Shaping a minibinder against a DUF4304 protein from Gimesia

Target, a DUF4304 domain-containing protein from Gimesia: MNQVLKELVIPKLRGIGFRGSMPHFRRLRDEQTDLLTFQFSTSGGKFVVEVAFASAGPFETSWGKIIERKKLTAHDLNNRLRLGPKVDGENDFWFIYEGANARPMHELAELLNTHIQTEAETYWNREN

Starting binder, 94 residues: QRPRRLELVKALLTPRGRSDVEVAARFRLPDGDEIDVSLRQLDPDEVTVYVPNLPRREARRALRELRRHRGELAAAFIEVSGRDIPASKIRFQN

Predicted starting complex, target first:
């Protein structure tokens, strides 16, 4: 799955201004840092993708730690959006590539690219 | 060789979905250092521990120490979230 993401997803992320390497990507805008992070199941065969954003300056965690925008990840932010179709109205979607309910890896990459271009961009461009 | 206890300093519970719950916790390690960790239940059957705020090398070192404390990590997750999880279901992600 990592090779398929590297070939079919990461280049498109870079094409819209993201930098970084698996699992954490950043798009540095004038007033805002956009974030995308992959999280693979420790049991393998599936992953989730989460997006967040923060103001362009250094980020202060709720416990007072300061993180430079170039080191910030979606996991550093409590307010995050998990990408994918809703599961019974909830943000519980898994991208499953091995085992029960697995989908072809290229179809998962296409689905993810669609949600990045729609759901994630809407989220990153929300006001406040 | 018997490691000293991991001390829970503070925690924050965040429900993220029906099957997705995260405990953001600060622990004091046996050597006195404090570390921020995430304990996240993405699957009902396991809790994944990761260290969001450290460089890769430091995060790996911290996770190596945290692996010695599965019982204390499970106890902290149960106390904060109210969700029962055995120590054997604590997993670690680099």

The target site combines strand residues (Gln39, Lys46, Glu50, Lys65, Ile67), helical His75 and Asp76, and loops carrying Thr42, Trp63, Asn78, Arg80, Arg82 and the acidic Asp88, Glu90 and Asp92. The binder meets it with five strands and their loops. All structures and binding outcomes here are computed, not measured. Every swap is made in the binder, and each variant is compared with the parent, the best design so far.

1. L12K, T14V, E46D and Y50S alter the starting design. Leu12 has no steady contact, Thr14 hydrogen-bonds to target Asn78, Glu46 to target Thr42 and Ser43, and Tyr50 rests on target His75. The variant is predicted to impair binding. Lys12 reaches target Ser62, but the other three positions all give up contacts, which probably outweighs that gain.

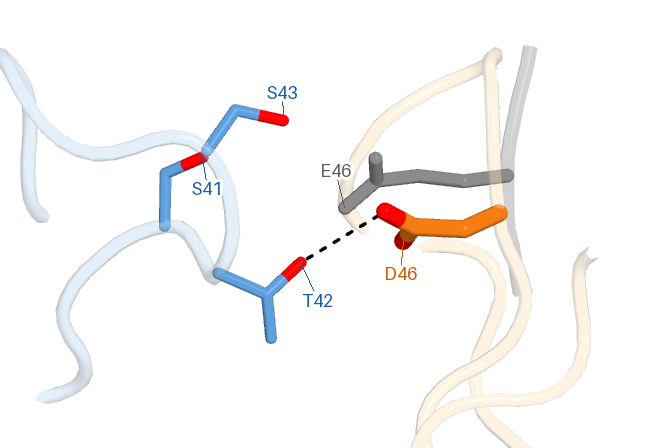
E46D beside target Ser41, Thr42 and Ser43, with the old side chain gray, the new one orange and target residues blue. In every panel, a dashed line is a polar contact in that particular model; the discussion ignores those that don't recur across predictions.

2. D43E and N53H change two loop residues: Asp43 pairs with target Lys46, and Asn53 contacts target Lys65 and Ile67. The pair is predicted to be beneficial and becomes the parent. The longer Glu43 keeps the salt bridge and adds target Ser41 and Trp94, while His53 lies against target Thr61 and Ile67 and hydrogen-bonds to Asp76. Either added reach could explain the gain.

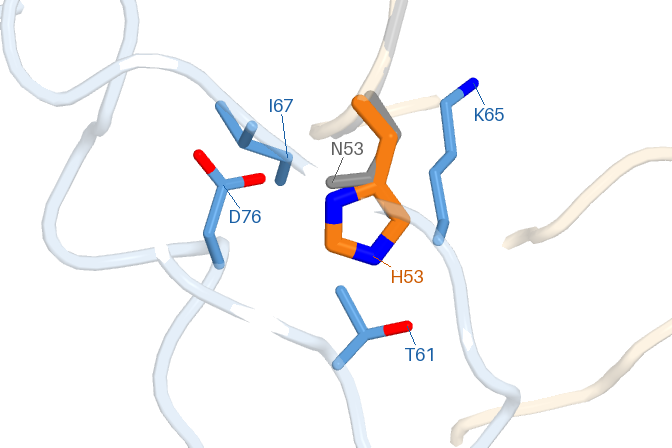
N53H with target Thr61, Lys65, Ile67 and Asp76.

3. R16E, E22A, D36F and P52T replace residues touching target Asn78, Arg80, Trp63 and His75, respectively. Predicted binding is greatly impaired. No reliable bound arrangement emerges, so contacts cannot identify the cause.

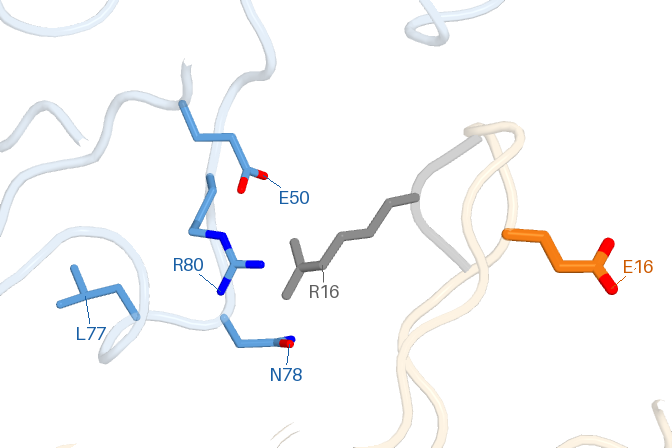
R16E, overlaid on the parent's pose, with target Glu50, Leu77, Asn78 and Arg80.

4. K10A, L12E, A24K and R26L surround target Trp63. Lys10 and Arg26 lie against it, Arg26 also bonding to its backbone, while Leu12 and Ala24 only graze it. These swaps are predicted to improve binding and are carried forward. Ala10 and Leu26 keep contact with the ring, Glu12 hydrogen-bonds to target Ser62 and Asn78, and Lys24 to the target His75 backbone. Two nearly idle positions gain polar partners, a plausible source of the benefit.

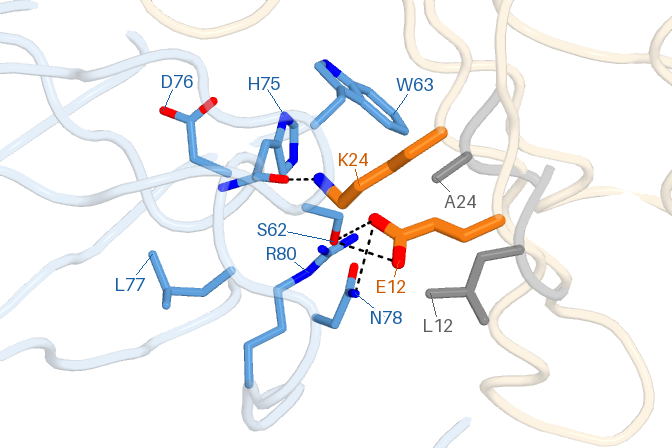
A24K and L12E with target Ser62, Trp63, His75 and Asn78.

5. E22D, L42I, E43F and E46R come next. Glu22 pairs with target Arg80, Leu42 sits on target Gln39 and Trp94, Glu43 bonds to target Ser41 and Lys46, and Glu46 to target Thr42 and Ser43. The set is predicted to be strongly deleterious. Asp22 keeps its salt bridge, but Ile42 leaves Trp94, Phe43 offers only packing, and Arg46 loses the Ser43 bond. Removing two acids near target Lys46 may be costly.

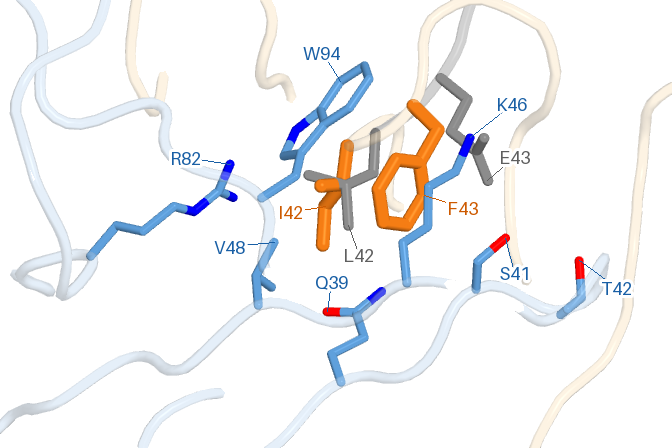
E43F and L42I with target Gln39, Ser41, Lys46, Val48 and Trp94.

6. E22A, L26R, E46L and F92Y affect the salt bridge to target Arg80, packing on target Trp63, bonds to target Thr42 and Ser43, and a faint Thr42 contact. Binding is predicted to be much impaired. Arg26 still meets Trp63, and Tyr92 finds no partner. Ala22 and Leu46 cannot form the former polar links, the likely problem.

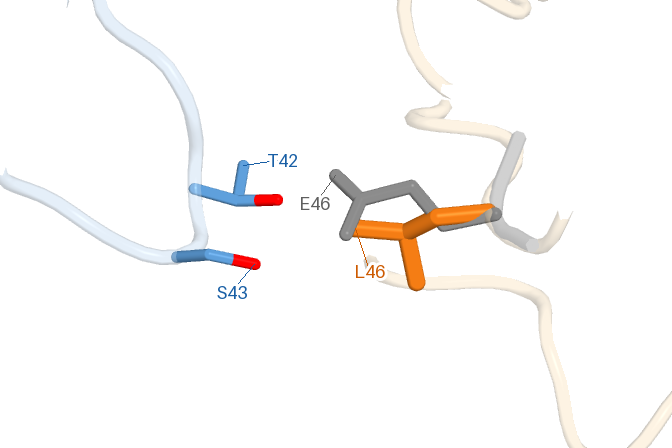
E46L with target Thr42 and Ser43.

7. E12P, A25S, R40K and E46R are combined. Glu12 bonds to target Ser62 and Asn78, Ala25 skims target Trp63, Arg40 engages target Gln39 and Glu50, and Glu46 holds target Thr42 and Ser43. The prediction is severely deleterious, and the model cannot place the binder with confidence. Proline may disrupt the first strand, though no swap is isolated.

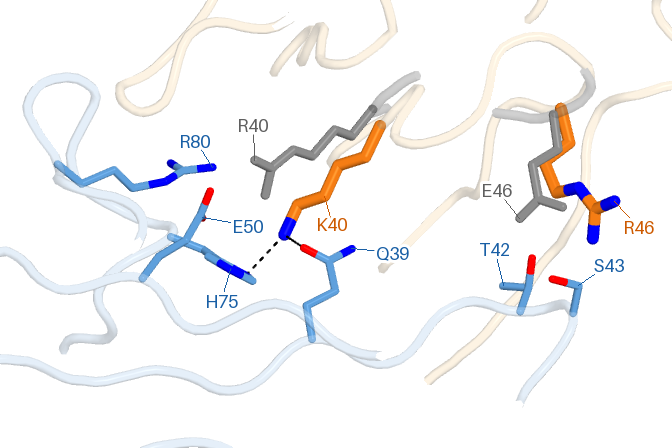
R40K and E46R with target Gln39, Thr42, Ser43 and Glu50.

8. R16M and R18Y remove two arginines. Arg16 bonds to the target Asn78 backbone and lies along Arg80, while Arg18 just brushes target Glu90. Together they are predicted to impair binding sharply. Neither replacement makes a firm contact, so losing the hold at position 16 may matter.

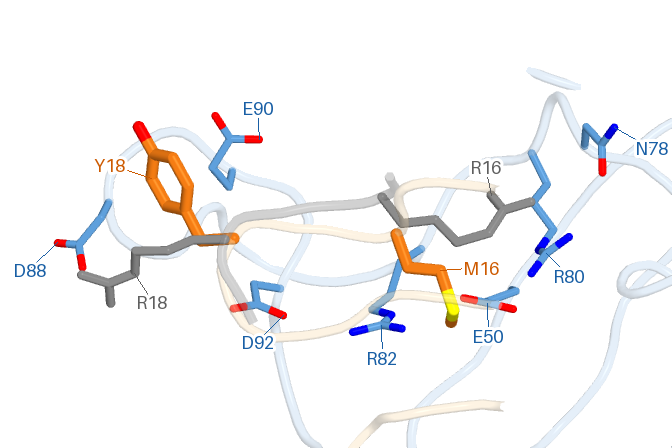
R16M and R18Y with target Asn78, Arg80, Glu90 and Asp92.

9. T14I, R16H, Y50T and P52R replace Thr14 and Arg16, beside target Asn78, and Tyr50 and Pro52, on target His75. The variant is predicted to be neutral, and the parent stays. Ile14 meets Asn78, His16 bonds to target Arg80 and Arg52 pairs with target Asp76, but Thr50 loses contact. Gains and losses may cancel.

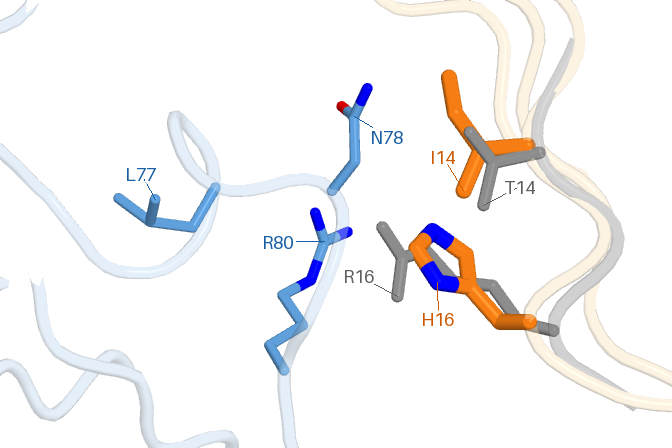
R16H and T14I with target Leu77, Asn78 and Arg80.

10. R16H, G17S, S19R and P52H follow. Arg16 contacts target Asn78 and the like-charged Arg80, Gly17 and Ser19 touch little, and Pro52 rests on target His75 and Asp76. Binding is predicted to improve, making this the new parent. His16 bonds to Arg80, Ser17 to target Asp92, and Arg19 pairs with target Asp88, while His52 stays on His75. Engaging the acidic loop and easing repulsion at Arg80 probably help.

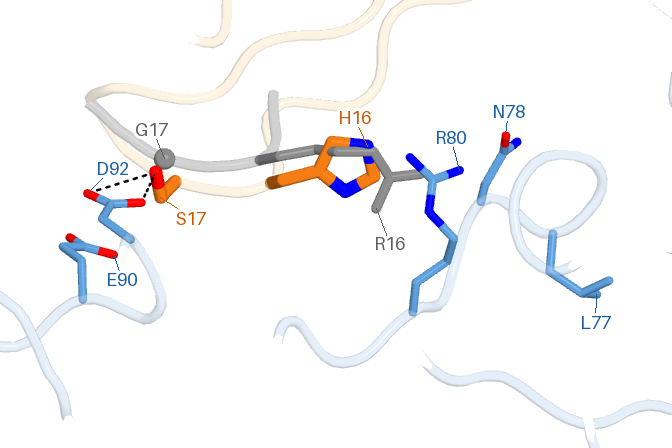
R16H and G17S with target Asn78, Arg80, Glu90 and Asp92.

11. D20Q and H53F alter Asp20, which pairs with target Arg82 close to two target acids, and His53, which bonds to target Asp76. A large deleterious effect is predicted. Gln20 hydrogen-bonds to target Arg82, Asn91 and Asp92 but has no charge, and Phe53 packs without bonding to Asp76. Either loss could be responsible.

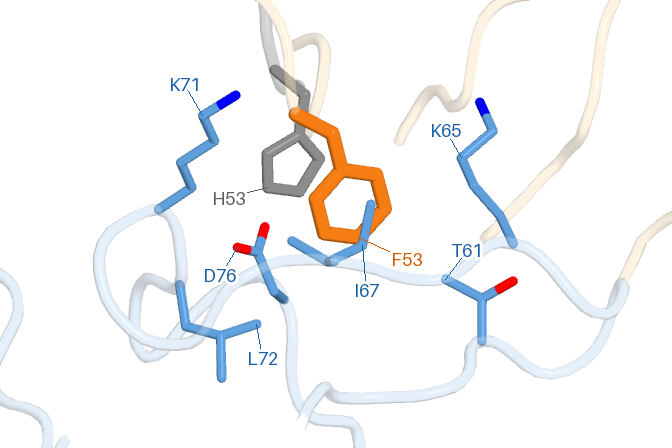
H53F with target Thr61, Ile67 and Asp76.

12. E22W, R40K, L42Y and E43W replace the partners of target Arg80, Glu50, Trp94 and Lys46, respectively. This is predicted to impair binding heavily. The aromatics all find contacts, and Tyr42 bonds to Glu50, but Lys40 turns to target His75. The new packing apparently cannot repay the vanished salt bridges.

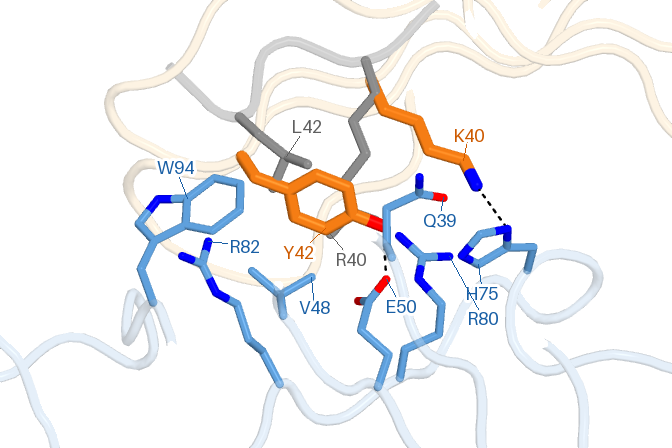
L42Y and R40K with target Gln39, Glu50, His75 and Trp94.

13. T14P, K24Q, Y50G and H53R act around target His75 to Asn78. Thr14 grazes Asn78, Lys24 bonds to it and the nearby backbone, Tyr50 covers His75, and His53 bonds to Asp76. The variant is predicted to be highly deleterious. Pro14 and Arg53 make contacts, but Gln24 and Gly50 largely disengage. Proline and glycine may also weaken the strands.

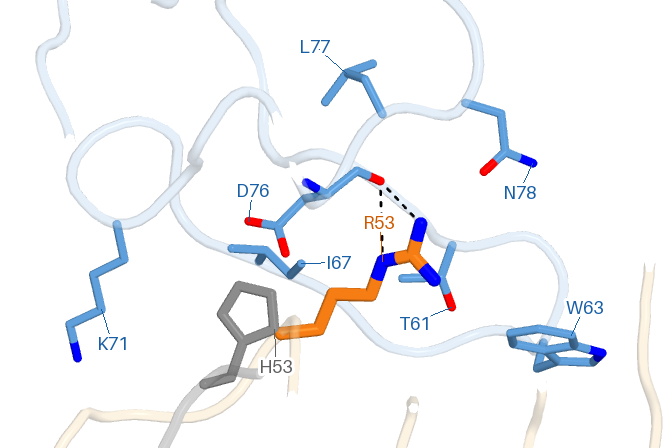
H53R with target Thr61, Ile67 and Asp76.

14. R18E, R40S, Y50H and H53I change the contacts to target Glu90, Glu50, His75 and Asp76, in that order. Predicted binding suffers greatly. His50 bonds to target Gln39 and Ile53 lies on target Lys65 and Ile67, but Glu18 and Ser40 do little. Losing the polar links to those target acids is the likely cause.

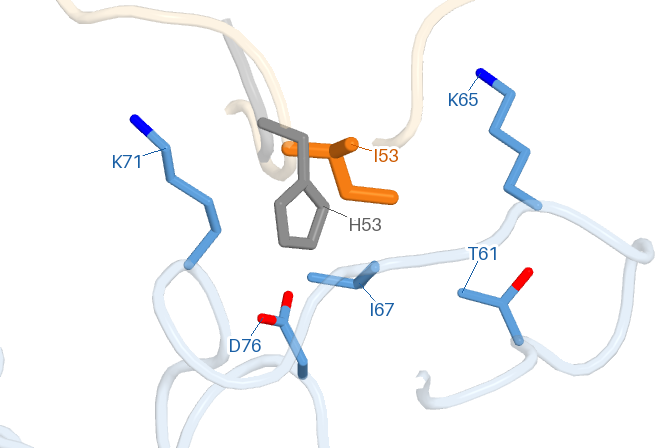
H53I with target Lys65, Ile67 and Asp76.

15. L26N, R40L, E46R and R91K replace residues touching target Trp63, Gln39 and Glu50, Thr42 and Ser43, and Thr42 again. The swaps are predicted to be very deleterious. Asn26 and Lys91 keep their packing, which directs suspicion to Leu40, unable to pair with Glu50, and Arg46, no longer bonded to Ser43.

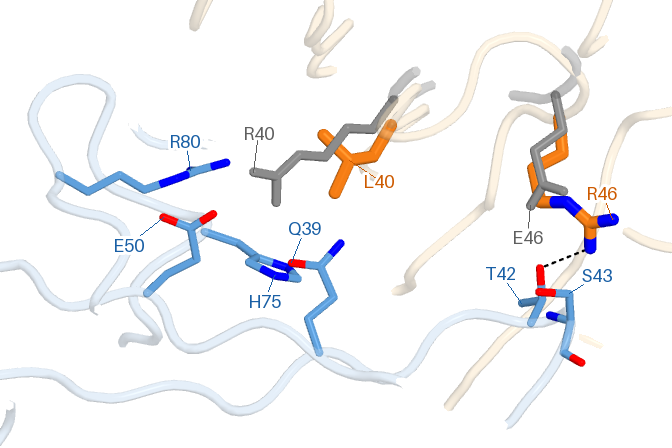
R40L and E46R with target Gln39, Thr42, Ser43 and Glu50.

16. A10G, R18K, E22V and L26A shorten two side chains on target Trp63 and two paired with target Glu90 and Arg80. They are predicted to impair binding substantially. Ala26 stays on Trp63 as Gly10 slips away, and neither Lys18 nor Val22 forms a salt bridge. These losses probably add up.

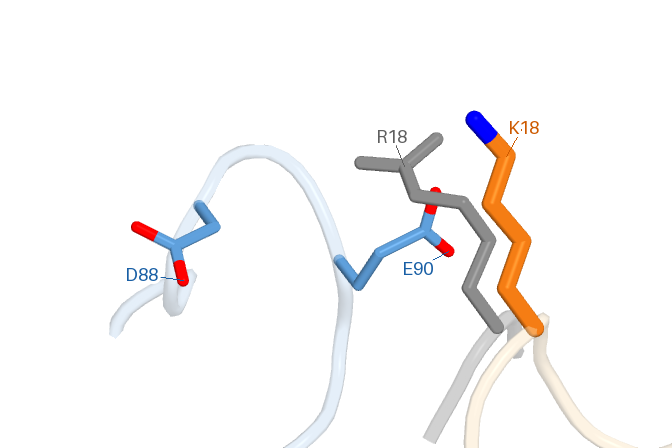
R18K with target Asp88 and Glu90.

17. A10S, S17M, E22D and L42R alter the contacts with target Trp63, Glu90 and Asp92, Arg80, and Gln39 and Trp94. The predicted effect is strongly deleterious. Asp22 keeps its salt bridge and Arg42 gains one with target Glu50, but Ser10 and Met17 lose their hold. Arg42 also approaches target Arg82, perhaps adding repulsion.

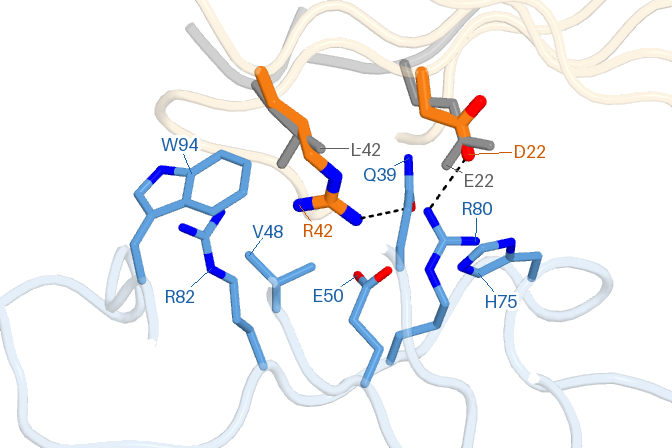
L42R and E22D with target Gln39, Glu50, Arg80, Arg82 and Trp94.

18. S17W, R18K, D36T and L42K are tested together. Ser17 bonds to target Asp92, Arg18 pairs with target Glu90, Asp36 engages target Trp63 and Lys65, and Leu42 sits on target Gln39 and Trp94. Binding is predicted to be badly impaired. Thr36 keeps Trp63 and Lys42 bonds to Gln39, but Trp17 shifts to target Arg82 and Asn91. Losing the links to Asp92, Glu90 and Lys65 may explain the drop.

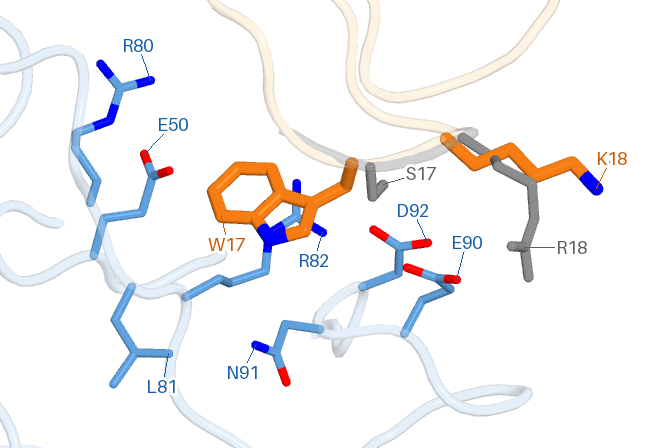
S17W and R18K with target Arg82, Glu90, Asn91 and Asp92.

19. H16F and R40N replace His16, bonded to target Arg80, and Arg40, bonded to target Gln39 and Glu50. This pair is predicted to be markedly deleterious. Phe16 merely leans on Arg80, and Asn40 appears too short to reach Glu50. Both lost polar links may contribute.

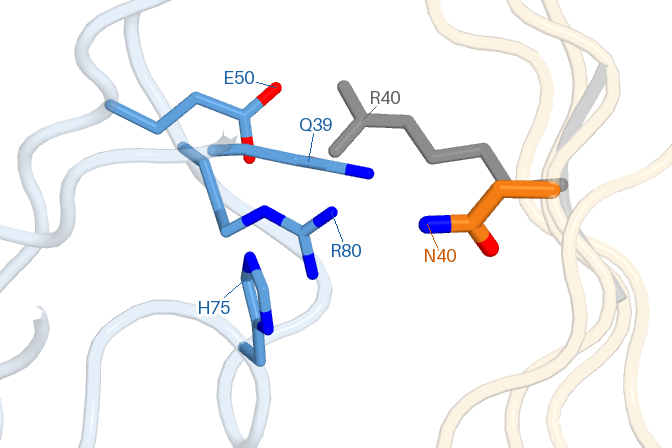
R40N with target Gln39, Glu50, His75 and Arg80.

The best design is variant 10, which also carries the swaps of variants 2 and 4. It is predicted to bind far better than the start, with a confidently modelled interface.

Final binder: QRPRRLELVAAELTPHSRRDVEVKALFRLPDGDEIDVSLRQLEPDEVTVYVHHLPRREARRALRELRRHRGELAAAFIEVSGRDIPASKIRFQN

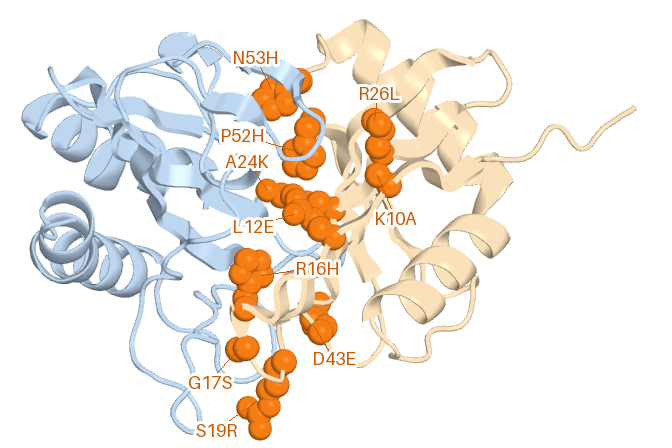
The final complex, with the target pale blue, the binder pale orange and side chains that differ from the start as orange spheres.

The predictions favor a binder that matches this target's scattered charges, although grouped swaps leave individual contributions uncertain. Binder Arg40 faces target Gln39 and Glu50, and every variant replacing it, even with lysine, fares far worse. Binder Asp20, Glu22 and Glu43 answer target Arg82, Arg80 and Lys46, while Ser17, Arg18 and Arg19 engage the target's acidic loop.

Hydrogen-bonding side chains are favored at binder Glu12, His16, Lys24, Glu46 and His53, facing target Ser62, Arg80, Asn78, Thr42 and Asp76, respectively. Packing comes from binder Ala10 and Leu26 on target Trp63, Leu42 on target Trp94, and Tyr50 and His52 on target His75. The predictions argue against trading polar partners for hydrophobic bulk, shortening side chains that span salt bridges, reversing the charge at binder position 46, and putting proline into the binder's first strand.